# Reading an acidic patch: nanobody changes against a DUF2218 domain

Target, a DUF2218 domain-containing protein from Alphaproteobacteria: MSTIAAKVATPNGGKYVRQVCKHWSHKFEVEVEGDTGKVHFPSAVTTMAGDEEGIAIEITGEDKATLERLTEVVANHIDRFAFREGSLNYEWSWQ

Starting binder, a nanobody: QVQLQESGGGLVQAGGSLRLSCAASEHTAFLLALGWFRQAPGKEREFVAAIRVISGRTYYADSVKGRFTISRDNAKRTQYLQMSSLKPEDTAVYYCAASSRSGSVTSPENYQYWGQGTQVTVSS

Here is the predicted structure of the unmutated complex.
């Protein structure tokens, strides 16, 4: 099991996490608590938490190549909700 | 469910120091804020200190600024409250708390998870 994580600065972190979790609830199992969520992809689990300072993201699974592809998927989906801010800065790091 | 357990309370002379610890269960990755509150007999629970998990920004009640420091160790899933220059008016039960919600870190209503409390007594 490996984990890749990022933190993203934004004043709208809670909003984006709620929006992304609602979007994915139509396709995947999603668990929500307050402004945090867990999304169960077929081969990985992503946790997201957001507040007025930013978003924390973790992606956990067995295959690092899959996790790296999922970083792009997660970032692209958040970016769709954050388009008015321009690009957000994702600093992904292996844990 | 997030479970919190405080430790490190006790009796200390005025001017002394104490370090409180708060251990959290495996689910702390869903937390947005970690805080400390205290309650003296006959008084309402009051805010002491908090840290926002994402940014690392810290917040302190005016009565403890410069004397108390909140910190966390992600690897151990533990938060700490270092208390220095203790005064008799710091005597209280101290509670650690955690929140999965954005919003005010000073409002106890914004915290969903609470420890059982640890007694701190400061003798004059």
């Amino acid at each position: 099991m490996s984990t890749i994580a990022a933190k993203v600065a934004t004043p709208n972190g809670g909003k984006y996490v709620r929006q992304v979790c609602k979007h994915w609830s139509h396709k995947f199992e999603v668990e929500v608590e307050g402004d945090t969520g867990k999304v169960h992809f077929p081969s990985a689990v992503t946790t997201m938490a957001g507040d007025e300072e930013g978003i924390a993201i973790e992606i956990t699974g067995e295959d690092k190549a899959t996790l790296e592809r999922l970083t792009e998927v997660v970032a692209n989906h958040i970016d769709r909700f954050a388009f008015r801010e321009g690009s957000l800065n994702y600093e992904w790091s292996w844990q | 469910q997030v479970q919190l357990q405080e430790s490190g309370g006790g009796l200390v002379q005025a001017g002394g120091s104490l370090r409180l610890s708060c251990a959290a269960s495996e689910h702390t990755a869903f937390l947005l804020a970690l805080g400390w509150f205290r309650q003296a007999p006959g008084k309402e629970r009051e805010f002491v200190a908090a840290i926002r998990v994402i940014s690392g920004r810290t917040y302190y009640a005016d009565s403890v600024k410069g004397r108390f420091t909140i910190s966390r160790d992600n690897a151990k899933r533990t938060q700490y409250l270092q208390m220095s220059s203790l005064k008799p008016e710091d005597t209280a039960v101290y509670y650690c708390a955690a929140s999965s919600r954005s919003g005010s870190v000073t409002s106890p209503e914004n915290y969903q998870y609470w420890g059982q409390g640890t007694q701190v007594t400061v003798s004059s």

Residue numbers run sequentially along each chain as shown, so they may differ from standard antibody numbering. Every structure and every verdict on binding here is computed from models, not measured at the bench.

The site on the target combines two kinds of surface. One is strongly acidic: Glu33, Asp35, Asp51, Glu52 and Glu53. The other is a flatter stretch of strand with small or greasy residues, including Thr36, Ala49, Gly50, Gly54, Ile55 and Ala56. Lys7 and Lys38 add positive charge.

In the starting model, the binder's CDR1 lays Phe30 and Leu32 on the strand surface. In CDR2, Arg52 and Arg57 pair with the acids, while Ile54 covers the small residues. CDR3 reaches Glu33, Asp35, Asp51 and Glu52 through Ser100, Ser102 and Gly103. Each mutant below is compared with the parent sequence, meaning the best design so far.

## 1. Phe30Tyr, Ser102Tyr and Gly103Ser

Phe30 in CDR1 packs against the target's Thr36. In CDR3, Ser102 hydrogen-bonds to Asp35 and touches Asp51, and Gly103 makes a backbone hydrogen bond to Glu52. I'm worried Phe30Tyr, Ser102Tyr and Gly103Ser together might wreck binding. Should I be?

Prediction: Yes, binding is expected to worsen by a large margin, so the parent sequence stays.

The model finds no placement reliable enough to read new contacts from. Two added tyrosines and a bulkier residue at 103 may crowd a close-fitting surface, but the three changes can't be separated.

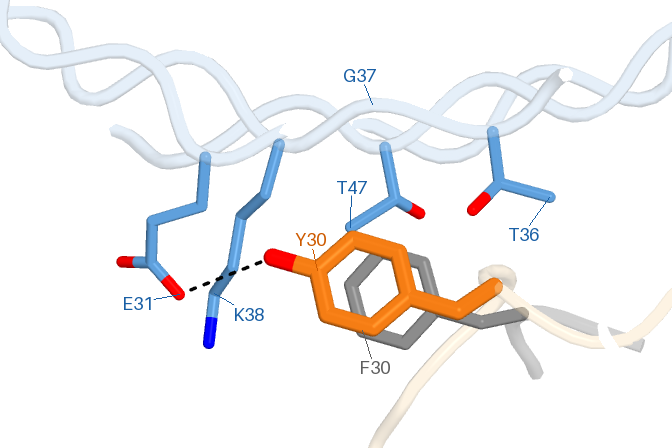
Close-up of Phe30Tyr, with the old side chain in gray, the new one in orange and target residues, including Thr36, Lys38 and Thr47, in blue. These views use one predicted model apiece and draw its polar contacts as dashes; a bond that most other predictions lack is treated as absent in the text.

## 2. Ser100Thr

Ser100 sits in CDR3, where it packs on the target's Glu33 and shares a backbone-to-backbone hydrogen bond with Asp35. Is binding to the target worse or better with Ser100Thr?

Prediction: Better. The mutant becomes the parent sequence.

Thr100 keeps both contacts, so the contact list alone doesn't explain the gain. Threonine adds one methyl group while keeping the hydroxyl, and that small extra bulk may fill the space beside Glu33 a little better.

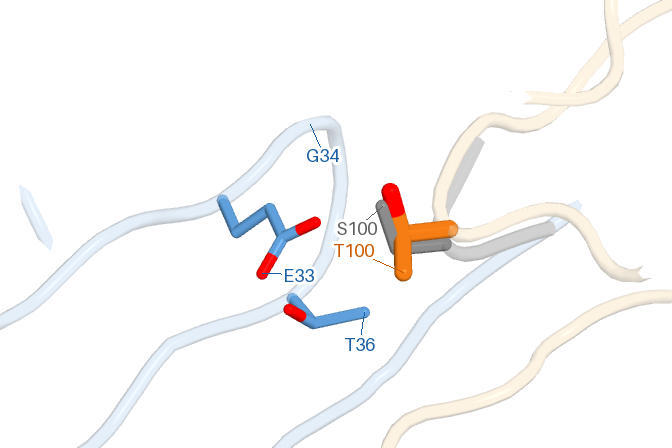
Close-up of Ser100Thr beside target residues Glu33, Gly34 and Thr36.

## 3. Leu32Val, Ser102Ala and Tyr113Leu

Leu32 in CDR1 packs on the target's Asp35, Thr36, Ala49 and Gly50. Ser102 hydrogen-bonds to Asp35 through both backbone and side chain and touches Asp51, while Tyr113, also in CDR3, hydrogen-bonds to Glu33. How would you characterise the impact of these three changes on the bound state?

Prediction: The bound state is strongly destabilised, and the parent sequence is kept.

Val32 makes only slight contact with the strand. Ala102 keeps its backbone bond but loses the side-chain one, and Leu113 has no lasting contact. The likely theme is lost polar bonding plus a smaller greasy surface, though the shares are unknown.

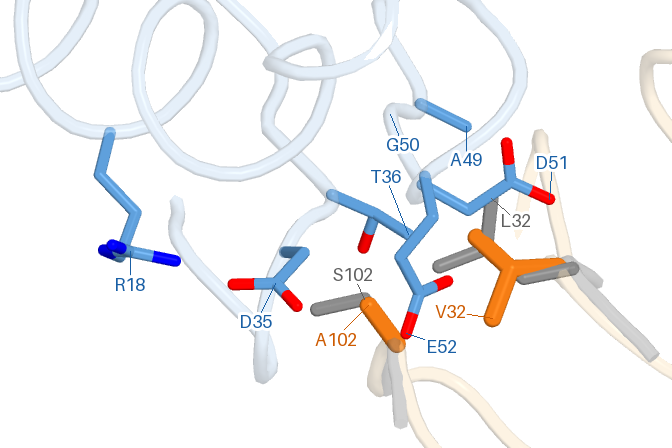
Close-up of Leu32Val and Ser102Ala near target residues Asp35, Ala49, Gly50 and Asp51.

## 4. Ala29Phe, Val53Asn and Ser55Lys

Ala29 in CDR1 only grazes the target's Ala49 and Glu58. In CDR2, Val53 brushes Lys7 and Ser55 packs on Glu53. Would you expect Ala29Phe, Val53Asn and Ser55Lys to loosen this binder's hold on the target?

Prediction: No, they tighten it. All three changes carry forward in the new parent sequence.

Phe29 now packs across Glu31, Val32, Glu33, Thr36 and Gly37. Lys55 keeps Glu53 and adds Ala9, while Asn53 still only brushes Lys7. The large aromatic surface is the most visible difference and may account for much of the gain, but no mutant here tests it alone.

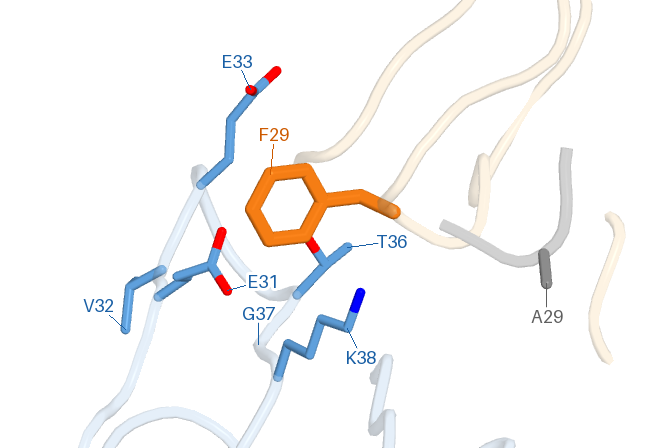
Close-up of Ala29Phe, with the old binder laid onto the new pose, near target residues Glu31, Val32, Glu33, Thr36 and Gly37.

## 5. Arg52Tyr, Thr100Tyr and Tyr113Arg

Arg52 in CDR2 forms salt bridges with the target's Asp51 and Glu52 and packs on Glu53. Thr100 hydrogen-bonds to Glu33, touches Thr36 and pairs backbone-to-backbone with Asp35. Tyr113 bonds to and packs on Glu33. I'm worried this trio might wreck binding. Should I be?

Prediction: Yes, binding is predicted to become much worse. The parent sequence is unchanged.

Tyr52 manages one hydrogen bond to Glu52, and Tyr100 loses its bond to Glu33. Arg113 does gain a salt bridge with Glu33, but that isn't enough to rescue the mutant. Swapping a charged Arg52 for a neutral residue on an acidic surface is a plausible part of the cost.

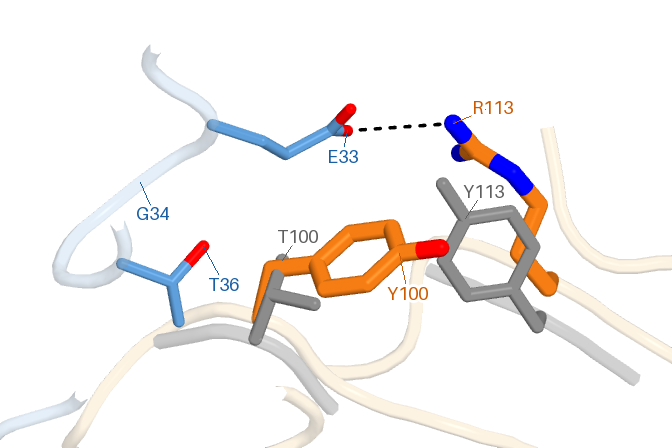
Close-up of Thr100Tyr and Tyr113Arg around target residues Glu33, Gly34 and Thr36.

## 6. Phe30Ser, Arg52Asn and Tyr113Arg

In this parent, Phe30 packs on the target's Ala49 and Ala56. Arg52 holds Asp51 and Glu52 by salt bridges, and Tyr113 contacts Glu33. Is binding to the target worse or better with Phe30Ser, Arg52Asn and Tyr113Arg?

Prediction: Worse, and by a lot. The parent sequence remains.

Ser30 leaves only faint contacts on the strand, and Asn52 keeps a single hydrogen bond to Asp51. Arg113 pairs with Glu33, and Arg77 gains a salt bridge with Glu58, yet the mutant still falls short. Lost greasy surface at 30 and lost charge at 52 both fit, with neither isolated.

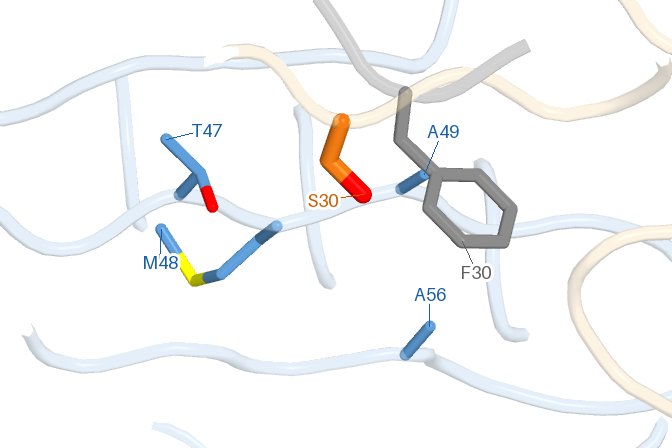
Close-up of Phe30Ser near target residues Thr47, Met48, Ala49 and Ala56.

## 7. Phe29Leu, Asn53Trp and Thr100His

Phe29 spreads over the target's Glu31, Val32, Glu33, Thr36 and Gly37. Asn53 brushes Lys7, and Thr100 contacts Glu33, Thr36 and Asp35. How would you characterise the impact of Phe29Leu, Asn53Trp and Thr100His on the bound state?

Prediction: The bound state is markedly destabilised, so the parent sequence holds its place.

Leu29 keeps only Glu33. Trp53, despite its size, gains no more than a light touch on Ala56, and His100 loses the hydrogen bond to Glu33. The smaller, non-aromatic side chain at 29 probably covers too little surface, but the other changes may contribute.

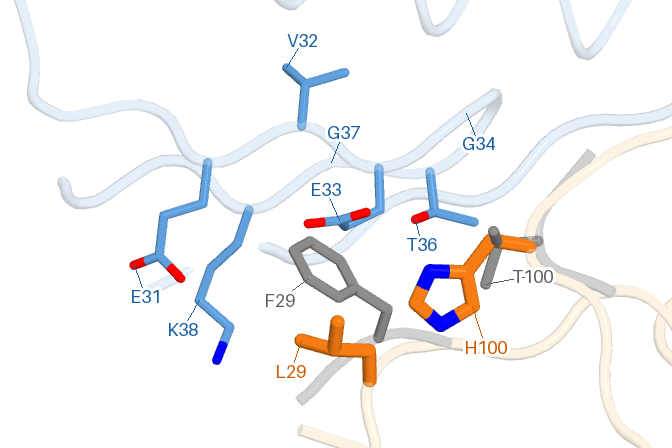
Close-up of Phe29Leu and Thr100His near target residues Val32, Glu33, Thr36 and Gly37.

## 8. Ser102Pro

Ser102, in CDR3, hydrogen-bonds to the target's Asp35 through its backbone and its side chain, and also packs on Asp51. Would you expect Ser102Pro to loosen this binder's hold on the target?

Prediction: Yes, it loosens greatly. Ser102 stays in the parent sequence.

Pro102 still packs on Asp35 and Asp51, but both hydrogen bonds are gone. Nearby, Thr100 loses its bond to Glu33 and Gly103 its backbone bond to Glu52. Proline is rigid and lacks serine's hydroxyl, so it likely disturbs the loop as well as its own contacts.

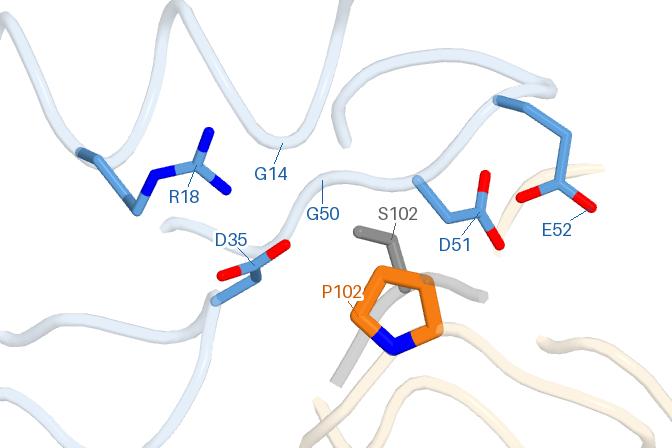
Close-up of Ser102Pro near target residues Asp35, Gly50, Asp51 and Glu52.

## 9. Leu32Glu, Ile54Val and Arg57Phe

Leu32 packs on the target's Thr36, Ala49, Gly50 and Asp51. Ile54 in CDR2 covers Gly50, Asp51, Gly54, Ile55 and Ala56 and makes a backbone hydrogen bond to Lys7. Arg57 packs on Glu53. I'm worried Leu32Glu, Ile54Val and Arg57Phe might wreck binding. Should I be?

Prediction: Yes, a severe loss of binding is expected, and the parent sequence stands.

The modelled complex is too uncertain to assign new contacts. Putting a negative charge at 32, close to Asp51, and removing a positive one at 57 both run against an acidic site, which is a reasonable but untested explanation.

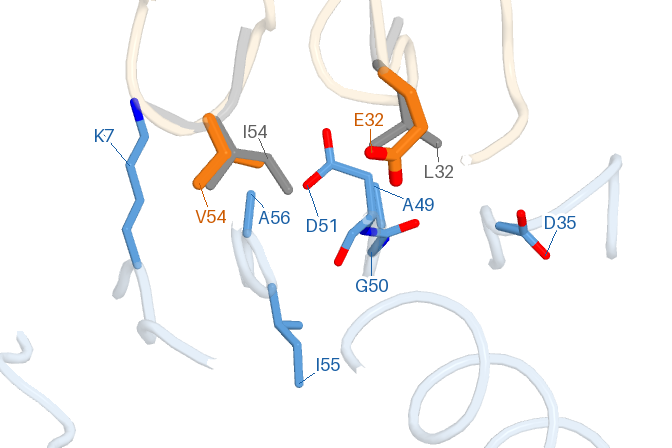
Close-up of Leu32Glu and Ile54Val, with the mutant laid onto the earlier design's pose, near target residues Lys7, Ala49, Asp51 and Ile55.

## 10. Thr28Gln, Arg57Asn and Ser102Tyr

Thr28 in CDR1 packs on the target's Lys38, and Arg57 packs on Glu53. Ser102 keeps its paired hydrogen bonds to Asp35 and its contact with Asp51. Is binding to the target worse or better with Thr28Gln, Arg57Asn and Ser102Tyr?

Prediction: Much worse. None of the three changes is carried forward.

On paper, the new contacts look generous: Gln28 bonds to Lys38, Asn57 to Glu53, and Tyr102 to Arg18 while also packing on Gly14. But Arg52 gives up Asp51 for Glu53, and Gly103 loses Glu52. The bulky Tyr102 may push its neighbours out of place.

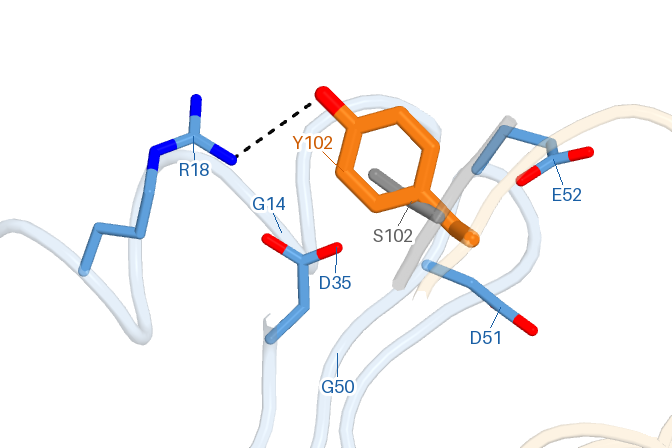
Close-up of Ser102Tyr near target residues Gly14, Arg18, Asp35 and Asp51.

## 11. Leu31Gly

Leu31 sits in CDR1 between contact residues but has no lasting contact with the target itself. How would you characterise the impact of Leu31Gly on the bound state?

Prediction: The bound state is destabilised, though not drastically. Leu31 remains in the parent sequence.

Gly31 grazes Thr36 and Ala49. Elsewhere, Phe29 loses Glu31, Val32 and Glu33, while Arg52 gains Glu53. Glycine is flexible, so the change may act indirectly by loosening the loop that carries Phe29.

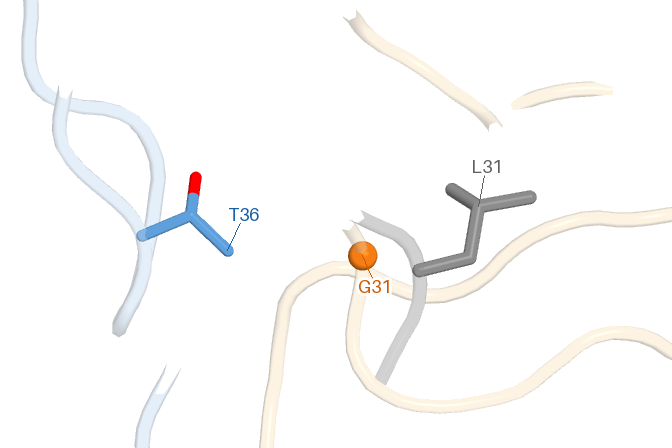
Close-up of Leu31Gly near target residue Thr36.

## 12. Arg52Lys

Arg52 in CDR2 forms salt bridges with the target's Asp51 and Glu52 and packs on Glu53. Would you expect Arg52Lys to loosen this binder's hold on the target?

Prediction: No, the hold is essentially unchanged. With no gain, the parent sequence keeps Arg52.

Lys52 forms salt bridges with Glu52 and Glu53, letting go of Asp51. Positive charge seems to be what matters here, and the cluster of acids offers more than one partner for it.

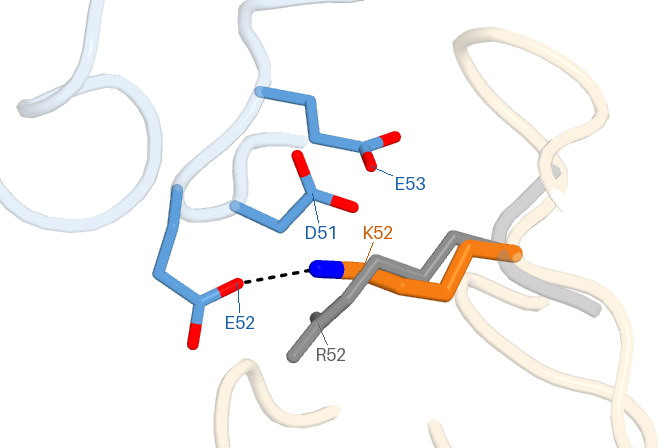
Close-up of Arg52Lys beside target residues Asp51, Glu52 and Glu53.

## 13. Ile54Val

Ile54 packs on the target's Gly50, Asp51, Gly54, Ile55 and Ala56, with a backbone hydrogen bond to Lys7. This time it changes alone. I'm worried Ile54Val might wreck binding. Should I be?

Prediction: Yes, to a degree: binding is predicted to worsen, and Ile54 stays in the parent sequence.

Val54 keeps the backbone bond to Lys7 but no longer packs on Gly50 or Ala56. Valine is one carbon smaller than isoleucine, and that missing bulk is the likely cause.

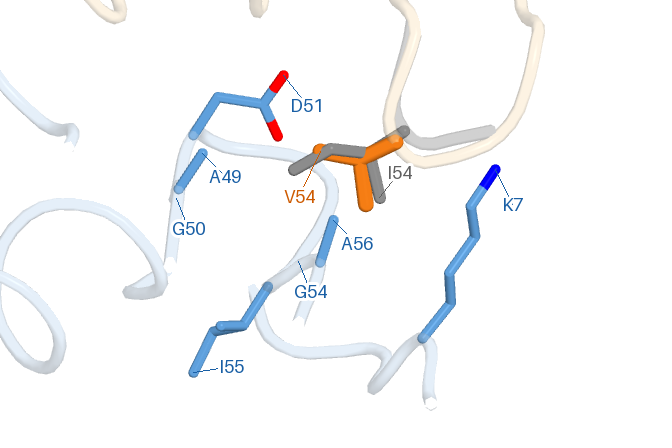
Close-up of Ile54Val near target residues Lys7, Gly50, Asp51, Ile55 and Ala56.

## 14. Arg52Thr, Thr100Ser and Arg101Thr

Arg52 bridges the target's Asp51 and Glu52, Thr100 contacts Glu33, Thr36 and Asp35, and Arg101 in CDR3 packs on Gly34. Is binding to the target worse or better with Arg52Thr, Thr100Ser and Arg101Thr?

Prediction: Worse, by a wide margin. The parent sequence is retained.

Thr52 contacts only Glu53, Ser100 keeps just the backbone pairing with Asp35, and Thr101 is reduced to slight contact. Two positive charges disappear from a binder facing many acids, which probably hurts, although the share of each change is unknown.

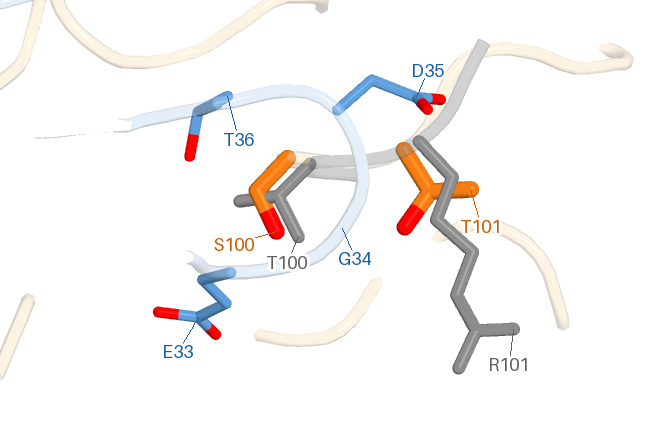
Close-up of Thr100Ser and Arg101Thr near target residues Glu33, Gly34, Asp35 and Thr36.

## 15. Ile54Ala

Ile54 again covers the target's Gly50, Asp51, Gly54, Ile55 and Ala56 and bonds to Lys7 through its backbone. How would you characterise the impact of Ile54Ala on the bound state?

Prediction: The bound state is heavily destabilised. Ile54 is kept in the parent sequence.

No dependable arrangement emerges from the model, so Ala54's contacts can't be described. Alanine removes most of the greasy side chain, and the larger predicted loss than with valine fits a position that depends on bulk.

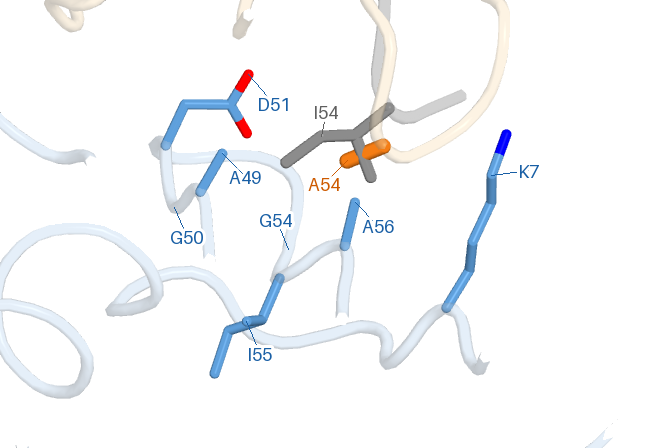
Close-up of Ile54Ala near target residues Lys7, Gly50, Gly54, Ile55 and Ala56.

## 16. Leu32Phe, Arg57Lys and Tyr113Arg

Leu32 packs on the target's Thr36, Ala49, Gly50 and Asp51, Arg57 on Glu53, and Tyr113 bonds to and packs on Glu33. Would you expect Leu32Phe, Arg57Lys and Tyr113Arg to loosen this binder's hold on the target?

Prediction: Yes, it loosens substantially, so the parent sequence goes on unaltered.

The binder shifts on the surface. Phe32 keeps only Asp51, Lys57 barely meets Glu53, and Phe29 loses Glu31, Val32 and Glu33. Arg113 does pair with Glu33. Phenylalanine may be too large for the space leucine fills, but the combination leaves this open.

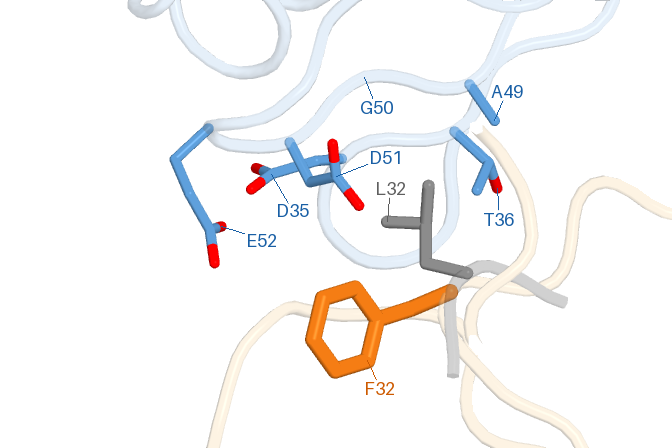
Close-up of Leu32Phe near target residues Thr36, Ala49, Gly50 and Asp51.

## 17. Phe30Leu, Leu31Gly and Gln112Arg

Phe30 packs on the target's Ala49 and Ala56. Leu31 and Gln112, the latter in CDR3, have no lasting contact with the target. I'm worried Phe30Leu, Leu31Gly and Gln112Arg might wreck binding. Should I be?

Prediction: No, together they should enhance it. The mutant becomes the parent sequence.

Leu30 now reaches Thr47, Met48, Ala49, Ala56 and Glu58, and Arg112 forms a salt bridge with Glu33. Phe29 loses Glu31, Val32 and Glu33. Since Leu31Gly alone is predicted to hurt, the gain probably comes from its partners or from the combination; the new charge pair at 112 is one candidate.

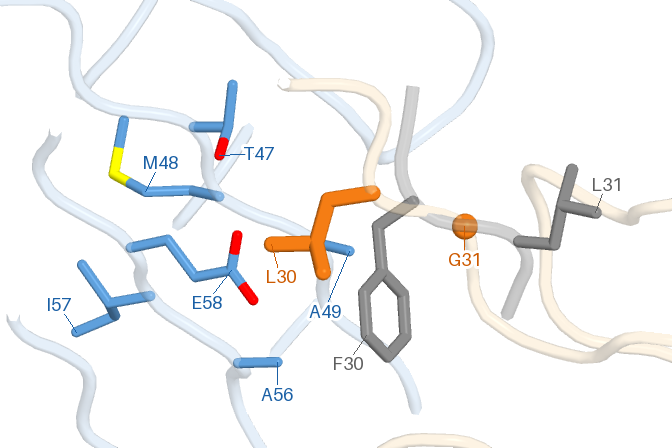
Close-up of Phe30Leu and Leu31Gly near target residues Thr47, Met48, Ala49, Ala56 and Glu58.

## 18. Ile54Thr

In the new parent, Ile54 packs on the target's Glu53, Gly54, Ile55 and Ala56. Is binding to the target worse or better with Ile54Thr?

Prediction: Worse. The change is dropped, and Ile54 stays.

Thr54 gains a hydrogen bond to Asp51 but loses Ala56, and Arg52 loses its salt bridge with Glu53. Threonine is more polar and less greasy than isoleucine, so the extra bond probably doesn't repay the lost hydrophobic cover.

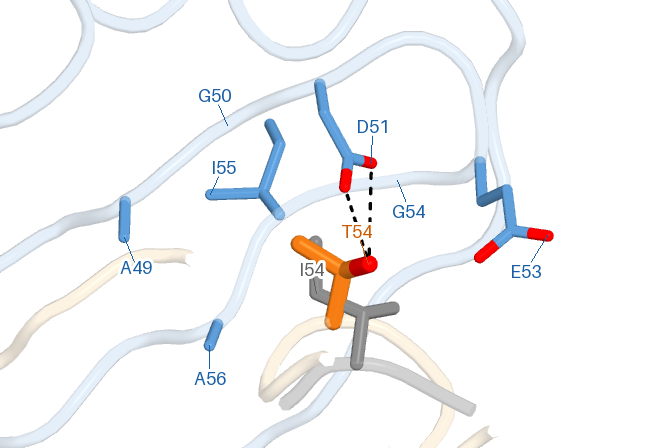
Close-up of Ile54Thr near target residues Asp51, Glu53, Gly54, Ile55 and Ala56.

## The best design

The overall best is the mutant from section 17, predicted to bind far better than the starting nanobody. It carries Ala29Phe, Phe30Leu, Leu31Gly, Val53Asn, Ser55Lys, Ser100Thr and Gln112Arg.

Best design: QVQLQESGGGLVQAGGSLRLSCAASEHTFLGLALGWFRQAPGKEREFVAAIRNIKGRTYYADSVKGRFTISRDNAKRTQYLQMSSLKPEDTAVYYCAASTRSGSVTSPENYRYWGQGTQVTVSS

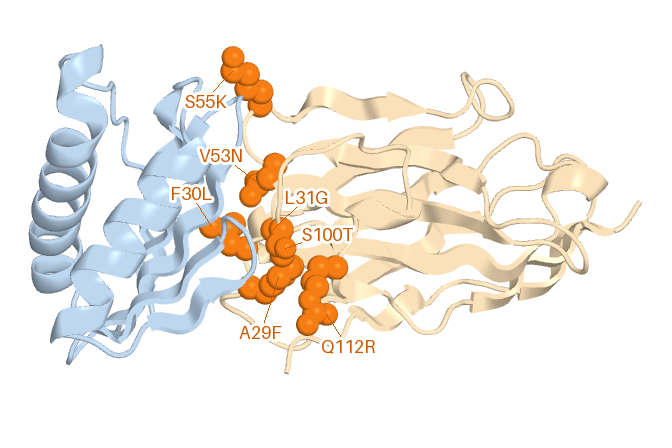
The whole final complex, with the target in pale blue, the binder in pale orange and the side chains that differ from the start as orange spheres.

## What this target wants from a binder

The predictions favor positive charge facing the acids. At 52, arginine and lysine are modelled as equals, while tyrosine, asparagine and threonine appear only in losing combinations. Arg112 pairs with Glu33 in the best design, though its own contribution is not isolated. Charge isn't a cure-all: Tyr113Arg makes the same pairing, yet every combination containing it loses.

The clearest lesson is at 54, which wants a bulky, greasy side chain. Valine, threonine and alanine are each predicted to weaken binding on their own, alanine most. Leu32 also looks well suited to its place, since valine, phenylalanine and glutamate all sit in losing sets. At 30, leucine belongs to a winning set, and tyrosine and serine to losing ones.

In CDR3, the predictions favor a small, polar residue at 102. Proline alone is costly, and tyrosine and alanine fare badly in company. Threonine is favored over serine at 100, whereas tyrosine and histidine there appear only in losing sets.

What to avoid, then, is trimming Ile54, neutralising Arg52, or forcing proline into position 102. Treat glycine at 31 with caution: it is predicted to hurt alone, yet it sits in the best design. And don't judge by new contacts alone, because several mutants gain them and are still predicted to bind worse.